# Single substitutions in a minibinder against an SCP2 domain-containing protein

A phenylalanine on a helix marked the binding site on the target, an SCP2 domain-containing protein from Actinomycetota. Aliphatic side chains and a methionine extended this nonpolar surface, accompanied by glutamines and arginines. The binder was a helical miniprotein of 85 residues. All structures were modelled, and all effects on binding were computed from them rather than measured.

Target sequence: MSDFLTDAWFAEIADRAASALVPEGVALTVEQIVEGDPAIRWQLRLGPDGVELDRDPSTDPDIRITTDREAATEIRAGNVSAQRAFLGGQLRIGGDIQALMANREALAALALALGLA

Starting binder sequence: GKEEILQAIEDLYDEAIEEGDEDAQNILTILLIGLYIAEEPPDIDDEDEVEEVVEDLFRASKIYEYNVTKEKFREVFYEVVEKVR

This is the structural model for those sequences.
Amino acid sequence: MSDFLTDAWFAEIADRAASALVPEGVALTVEQIVEGDPAIRWQLRLGPDGVELDRDPSTDPDIRITTDREAATEIRAGNVSAQRAFLGGQLRIGGDIQALMANREALAALALALGLA
Amino acid sequence: GKEEILQAIEDLYDEAIEEGDEDAQNILTILLIGLYIAEEPPDIDDEDEVEEVVEDLFRASKIYEYNVTKEKFREVFYEVVEKVR
């Protein structure tokens, strides 16, 4: 995988997203935000046509995952678990919690397919 | 297992919505997030692990500024445990 948050990394995510399978009935927009100067944000939209990566999002997401820059880097490197970052407030999940509950299996499968798990 | 615990949380969340129990809704939200991202579920038959979940996730609820008591948090989590059994 290319270096985190680079254009090459996003290109690899987009390529894997194009071949990801979305379970029937799933329609969900997840926004990722890595805080910093500047903040880096993108959306993954799950729907009947698969998964779309949007690096210039203009819509409100159903679920928002916000991570401090250092924590995001350390989680990606395998040095800090997402659970530990969550307990410490460095990773925050918000938005439509019922949508998160209803789609938790699809989101887990997507993370695995994109190489983010 | 983890999926059984997460399913119990979802079922109880639906009940909390119907009952208008906002404290239970907030507690189940924190339980969902905390256990969803955990690599290993707690051993619900091990009281020390169950209390560790209560302590850790109750502390996390204060970071999210949820205004729930620890006693209510424990009550709701034990309802999740009973639903899995």

In the starting model, binder helix 1 lay against target Gln98, Met101 and Arg104. Helix 2 covered target Phe86, Ile93, Ile97 and Leu100, and helix 3 reached the stretch from Phe86 to Arg92. Each mutant carried one substitution and was compared with the current lead, the best design up to that point.

(1) Ile37 to Leu, in helix 2, gave a far better predicted binder than the starting design. Isoleucine had rested against target Gln83 and Phe86, and leucine kept those contacts while also reaching Ala82. Elsewhere, binder Tyr13 gained contact with target Ile97, and binder Tyr64 with target Gly89. Leucine branches farther from the backbone and suits a helix better, which may have let the binder settle more closely. This mutant became the current lead.

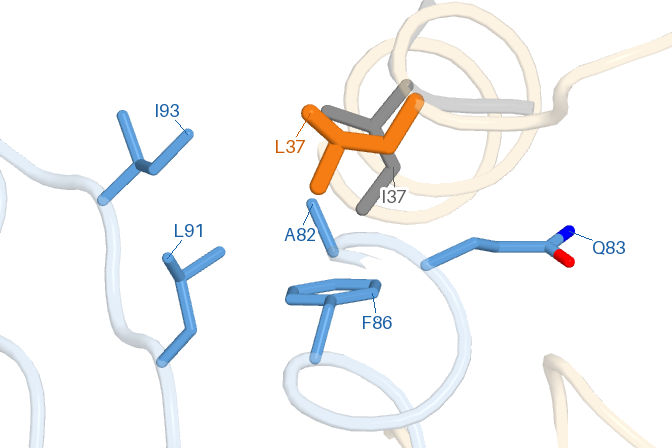
Ile37 to Leu, with the old side chain in gray, the new one in orange, and target Ala82, Gln83, Phe86, Leu91 and Ile93 in blue. Throughout, dashed lines are the polar contacts of just the one model drawn; only those that persist from model to model count as bonds in the text.

(2) Ala60 to Tyr, in helix 3, was predicted to be very harmful. The alanine methyl group had sat against target Leu87, whereas the tyrosine mutant could not be placed reliably on the target. The ring probably needed more room than this spot offered, and alanine was retained.

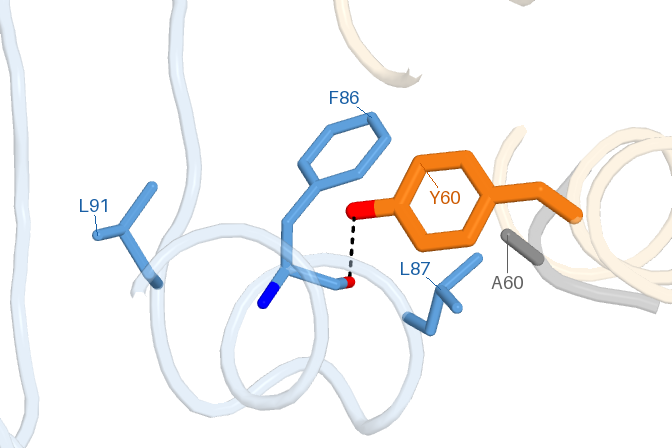
Ala60 to Tyr, shown with target Phe86, Leu87 and Leu91.

(3) Ala38 to Ser, in the loop after helix 2, produced a poorer predicted binder. Alanine had only grazed target Gln83, and serine made fuller contact with it. That closer approach did not explain the decline, and the substitution was dropped.

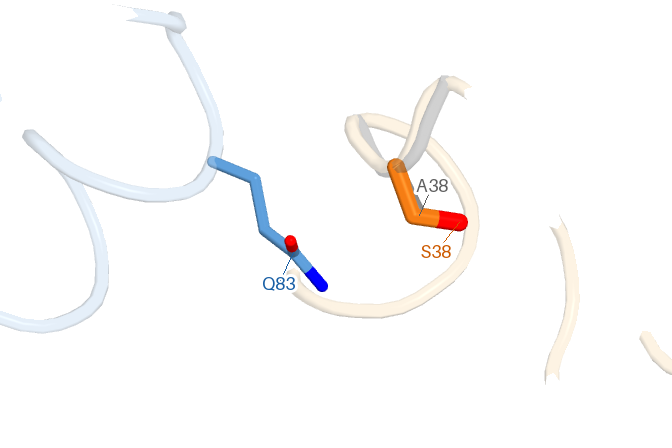
Ala38 to Ser, shown with target Gln83.

(4) Tyr64 to His, in helix 3, was predicted to be helpful. In the current lead, tyrosine had hydrogen-bonded to the backbone of target Phe86 and Leu91 and lain against Phe86, Gly89 and Arg92. Histidine kept the bond to Phe86 and the packing with Phe86 and Arg92, but gave up the rest. The smaller, more polar ring may have suited this partly polar surface, although the contacts alone did not account for the gain. His64 was carried forward.

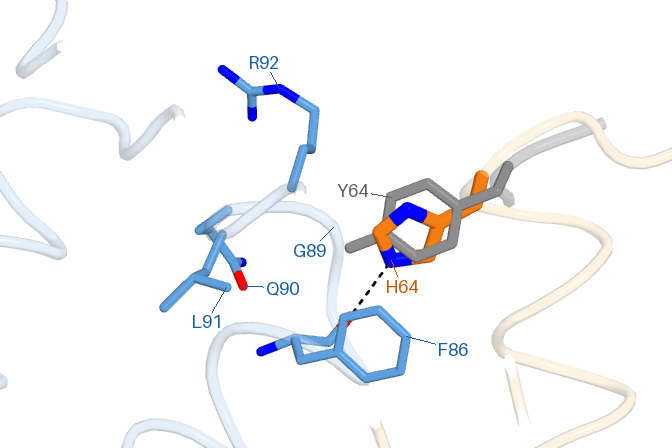
Tyr64 to His, shown with target Phe86, Gly89, Gln90, Leu91 and Arg92.

(5) The Leu28 to Met mutant, altered in helix 2, was a poorer predicted binder. Leucine had brushed target Met101, while methionine made no consistent contact. Binder Leu6 gained contact with Met101, but Tyr13 lost it, binder Leu32 parted from target Leu100, and binder Tyr36 lost its hydrogen bond to the backbone of target Ala108. These shifts suggested that Leu28, which was kept, helped to position its neighbors.

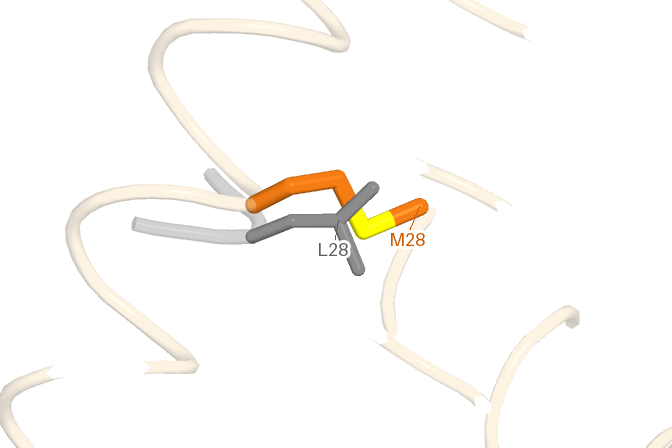
Leu28 to Met, with no target residue near enough to be drawn.

(6) Gly34 to Asn, in helix 2, was predicted to be harmless but brought no gain. The glycine backbone had hydrogen-bonded to target Gln83, and asparagine bonded to the same residue, while binder Gln7 lost its hydrogen bond to target Arg104. Locally, this looked like an even exchange of polar contacts. The current lead kept glycine.

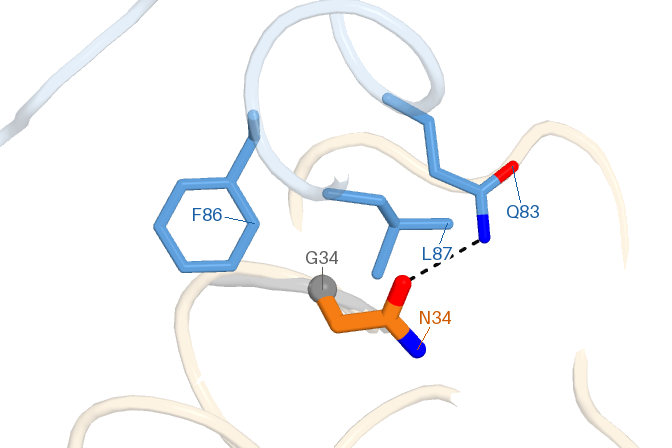
Gly34 to Asn, shown with target Gln83, Phe86 and Leu87.

(7) Asp14 to Ala, in helix 1, yielded a far poorer predicted binder. Aspartate had formed a hydrogen bond with target Gln98, which a methyl group cannot do, and the mutant had no dependable modelled position. The bond may have anchored this end of the helix, and aspartate stayed.

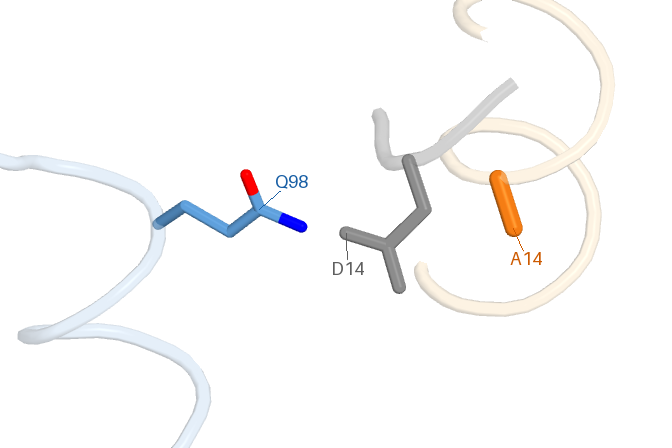
Asp14 to Ala, shown with target Gln98.

(8) Ala24 to Lys, in helix 2, was predicted to be harmful and was not kept. Neither residue touched the target consistently, so the contacts offered no explanation. An effect of the long, charged side chain on the binder's own fold was one possibility.

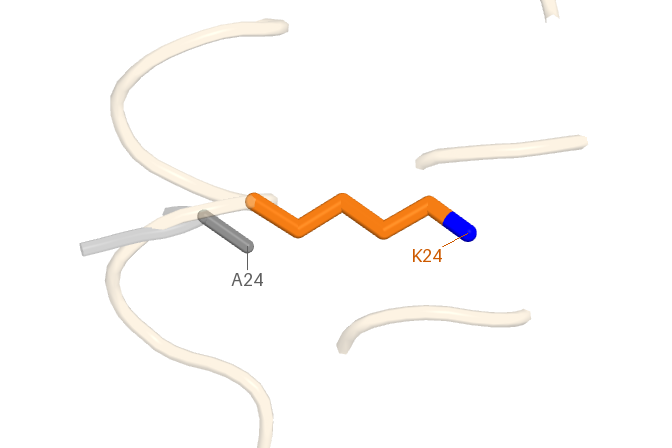
Ala24 to Lys, with no target residue close enough to appear.

(9) Gly34 to Gln made a far poorer predicted binder. The backbone hydrogen bond to target Gln83 gave way to simple packing, and binder Gln7 lost its bond to target Arg104. The tolerated asparagine mutant had shared that Gln7 loss, so the likelier causes were glutamine's extra length and the missing bond to Gln83. Glycine remained.

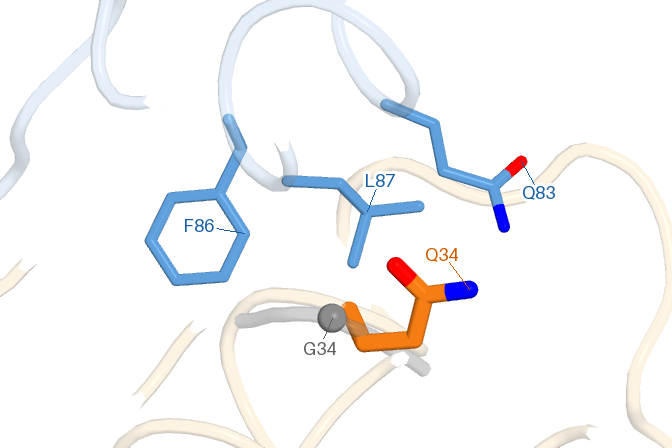
Gly34 to Gln, shown with target Gln83, Phe86 and Leu87.

(10) Ile33 to Trp, in helix 2, was predicted to be strongly harmful. Isoleucine had nestled against target Phe86 and Ile93, and tryptophan touched these as well as Leu100. Despite its wider reach, the indole was probably too bulky for the middle of the interface. The current lead was unchanged.

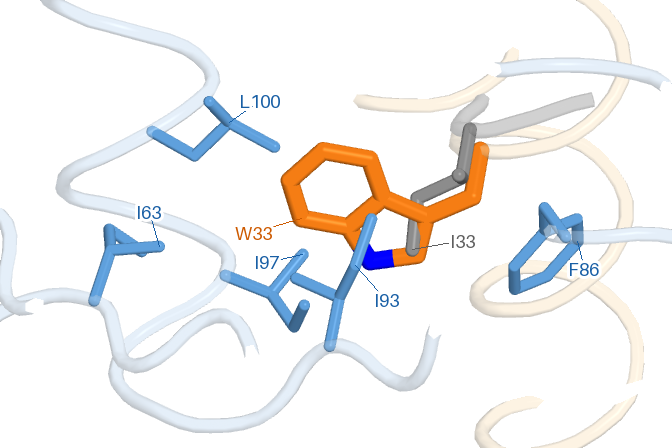
Ile33 to Trp, shown with target residues including Phe86, Ile93, Ile97 and Leu100.

(11) With Glu10 to Tyr, in helix 1, the design became a far poorer predicted binder. Glutamate had lain along target Met101 and formed a salt bridge with Arg104, matching both the nonpolar and the charged parts of that surface. The mutant gave no trustworthy arrangement of the complex and was set aside. Loss of the negative charge was a plausible cause.

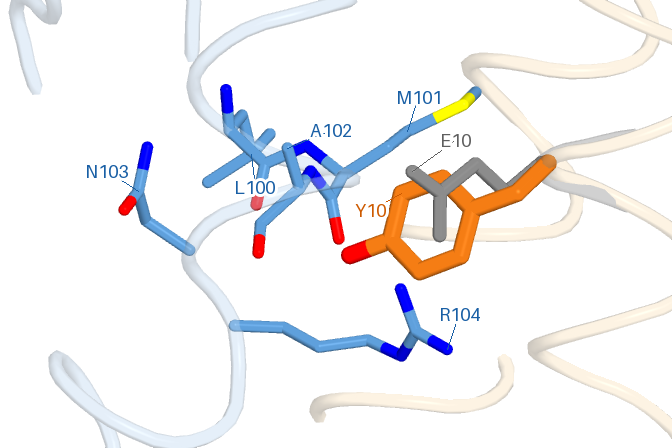
Glu10 to Tyr, laid onto the earlier design's pose, with target Leu100 through Arg104.

(12) Glu10 to Phe was predicted to be very harmful as well. Phenylalanine could in principle have packed against target Met101, but it could not pair with Arg104, and the binder's placement was again uncertain. Together, the aromatic mutants pointed to lost charge, added bulk or both, rather than to the tyrosine hydroxyl. Glutamate was retained.

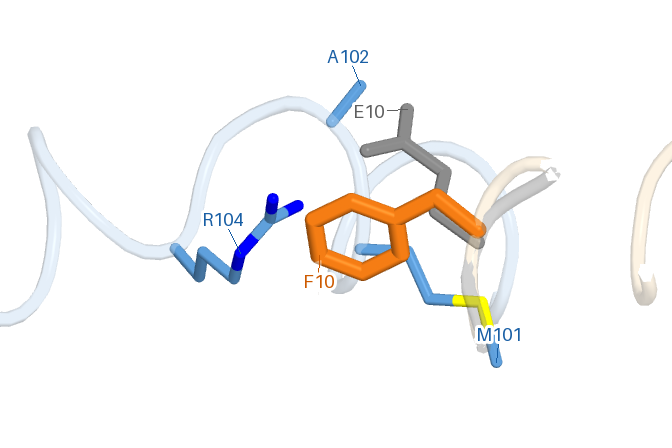
Glu10 to Phe, laid onto the earlier design's pose, with target Met101, Ala102 and Arg104.

(13) The Gly34 to His mutant was a far poorer predicted binder and was discarded. Histidine preserved the backbone hydrogen bond to target Gln83, also bonded to it through the side chain, and pressed against Gln83 and Leu87. However, binder Tyr36 lost its bond to the backbone of target Ala108. Size best fitted the results at this position, since asparagine was accommodated while the larger glutamine and histidine may have strained the fit of helix 2.

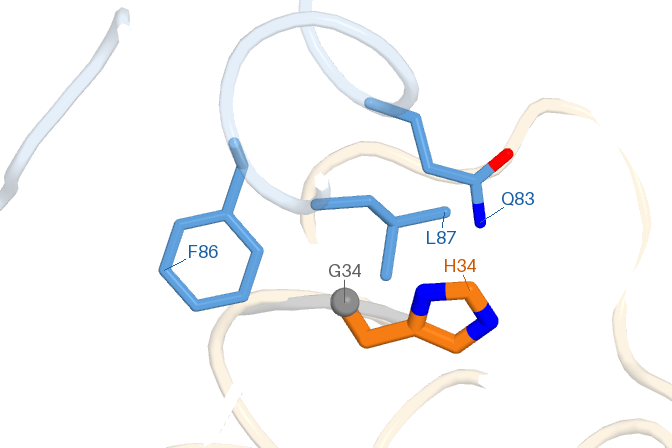
Gly34 to His, shown with target Gln83, Phe86 and Leu87.

(14) Leu32 to Phe, in helix 2, was predicted to be very helpful. Leucine had contacted target Leu100 and Met101, and phenylalanine held on to these while extending to Arg104. An aromatic ring can cover nonpolar side chains and also lie favorably against arginine, so it probably matched this mixed patch more fully. The mutant became the current lead.

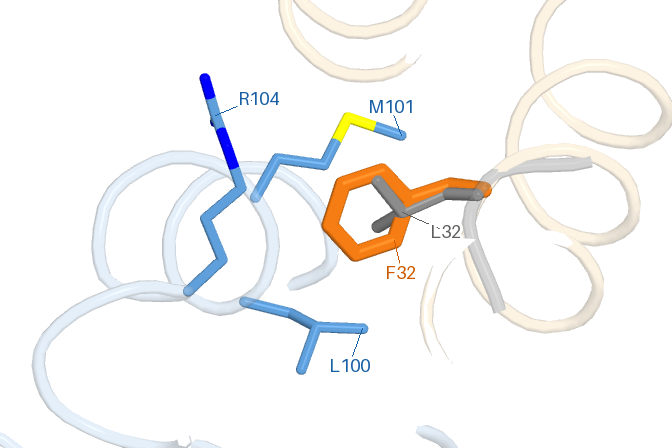
Leu32 to Phe, shown with target Leu100, Met101 and Arg104.

(15) Glu3 to Asp, in helix 1, left predicted binding about the same. Glutamate's salt bridge with target Arg104 disappeared, and the shorter aspartate sat near the like charge of target Glu105. The lack of a penalty suggested that this bridge was peripheral, perhaps because binder Glu10 also paired with Arg104. The substitution was not adopted.

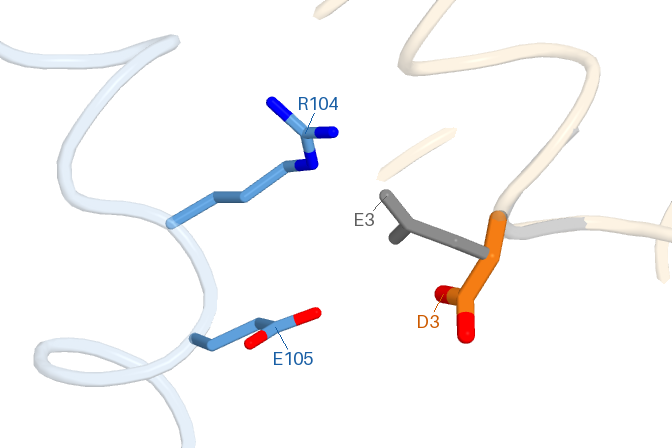
Glu3 to Asp, shown with target Arg104 and Glu105.

(16) Ile30 to Met, in helix 2, was predicted to be neutral. Both side chains leaned on target Phe86, which apparently accepted a branched or an unbranched nonpolar partner from this position. Isoleucine stayed in the current lead.

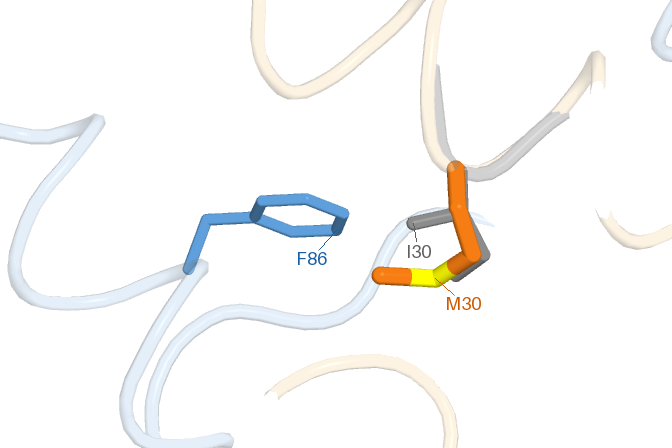
Ile30 to Met, shown with target Phe86.

(17) Tyr36 to Met, in helix 2, gave neither a better nor a poorer predicted binder. Tyrosine had lain against target Arg104 and hydrogen-bonded to the backbone of Arg104 and Ala108, whereas methionine only skimmed Ile93 and Leu100. The contacts did not reveal why this loss cost so little. Tyrosine was kept.

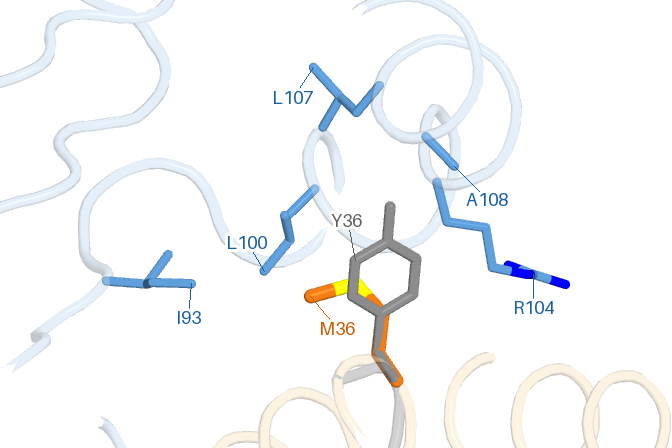
Tyr36 to Met, shown with target Ile93, Leu100, Arg104, Leu107 and Ala108.

(18) Leu6 to Glu, in helix 1, was predicted to be harmless, without improving on the current lead. Glutamate maintained leucine's packing against target Arg104 and added a salt bridge to it. With binder Glu3 and Glu10 already paired to that arginine, further negative charge may have had little to offer. Leucine remained.

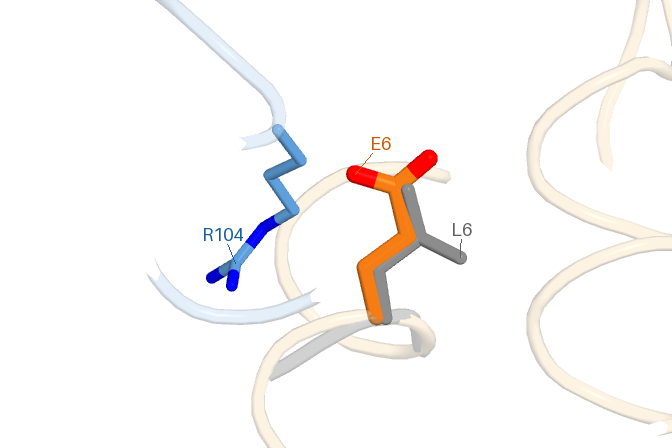
Leu6 to Glu, shown with target Arg104.

The best design overall was mutant 14, which combined Ile37 to Leu, Tyr64 to His and Leu32 to Phe. It was a far better predicted binder than the starting design, and its interface was modelled with confidence.

Final binder sequence: GKEEILQAIEDLYDEAIEEGDEDAQNILTILFIGLYLAEEPPDIDDEDEVEEVVEDLFRASKIHEYNVTKEKFREVFYEVVEKVR

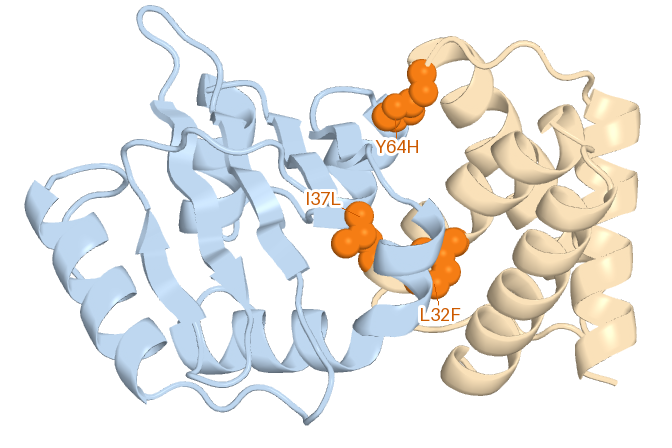
The whole final complex, with the target in pale blue, the binder in pale orange and the side chains that differ from the start as orange spheres.

The predictions favored a nonpolar face on helix 2, shaped closely to the target. This meant leucine at binder position 37 against target Ala82, Gln83 and Phe86, isoleucine at 33 against Phe86, Ile93 and Leu100, and phenylalanine at 32 across Leu100, Met101 and Arg104. Around that core they favored polar partners, with binder Glu10 paired to target Arg104, Asp14 bonded to target Gln98, and His64 bonded to the backbone of target Phe86. Binder positions 3, 6, 30 and 36 each tolerated the one alternative tried.

The predictions disfavored tryptophan at binder position 33, glutamine or histidine in place of Gly34, and tyrosine in place of Ala60, probably because space near target Phe86 and Leu87 was limited. They also weighed heavily against an aromatic ring at 10 or alanine at 14, and less heavily against lysine at 24, methionine at 28 and serine at 38. Extra contacts did not by themselves improve predicted binding, which appeared to depend more on side chains of suitable size and shape.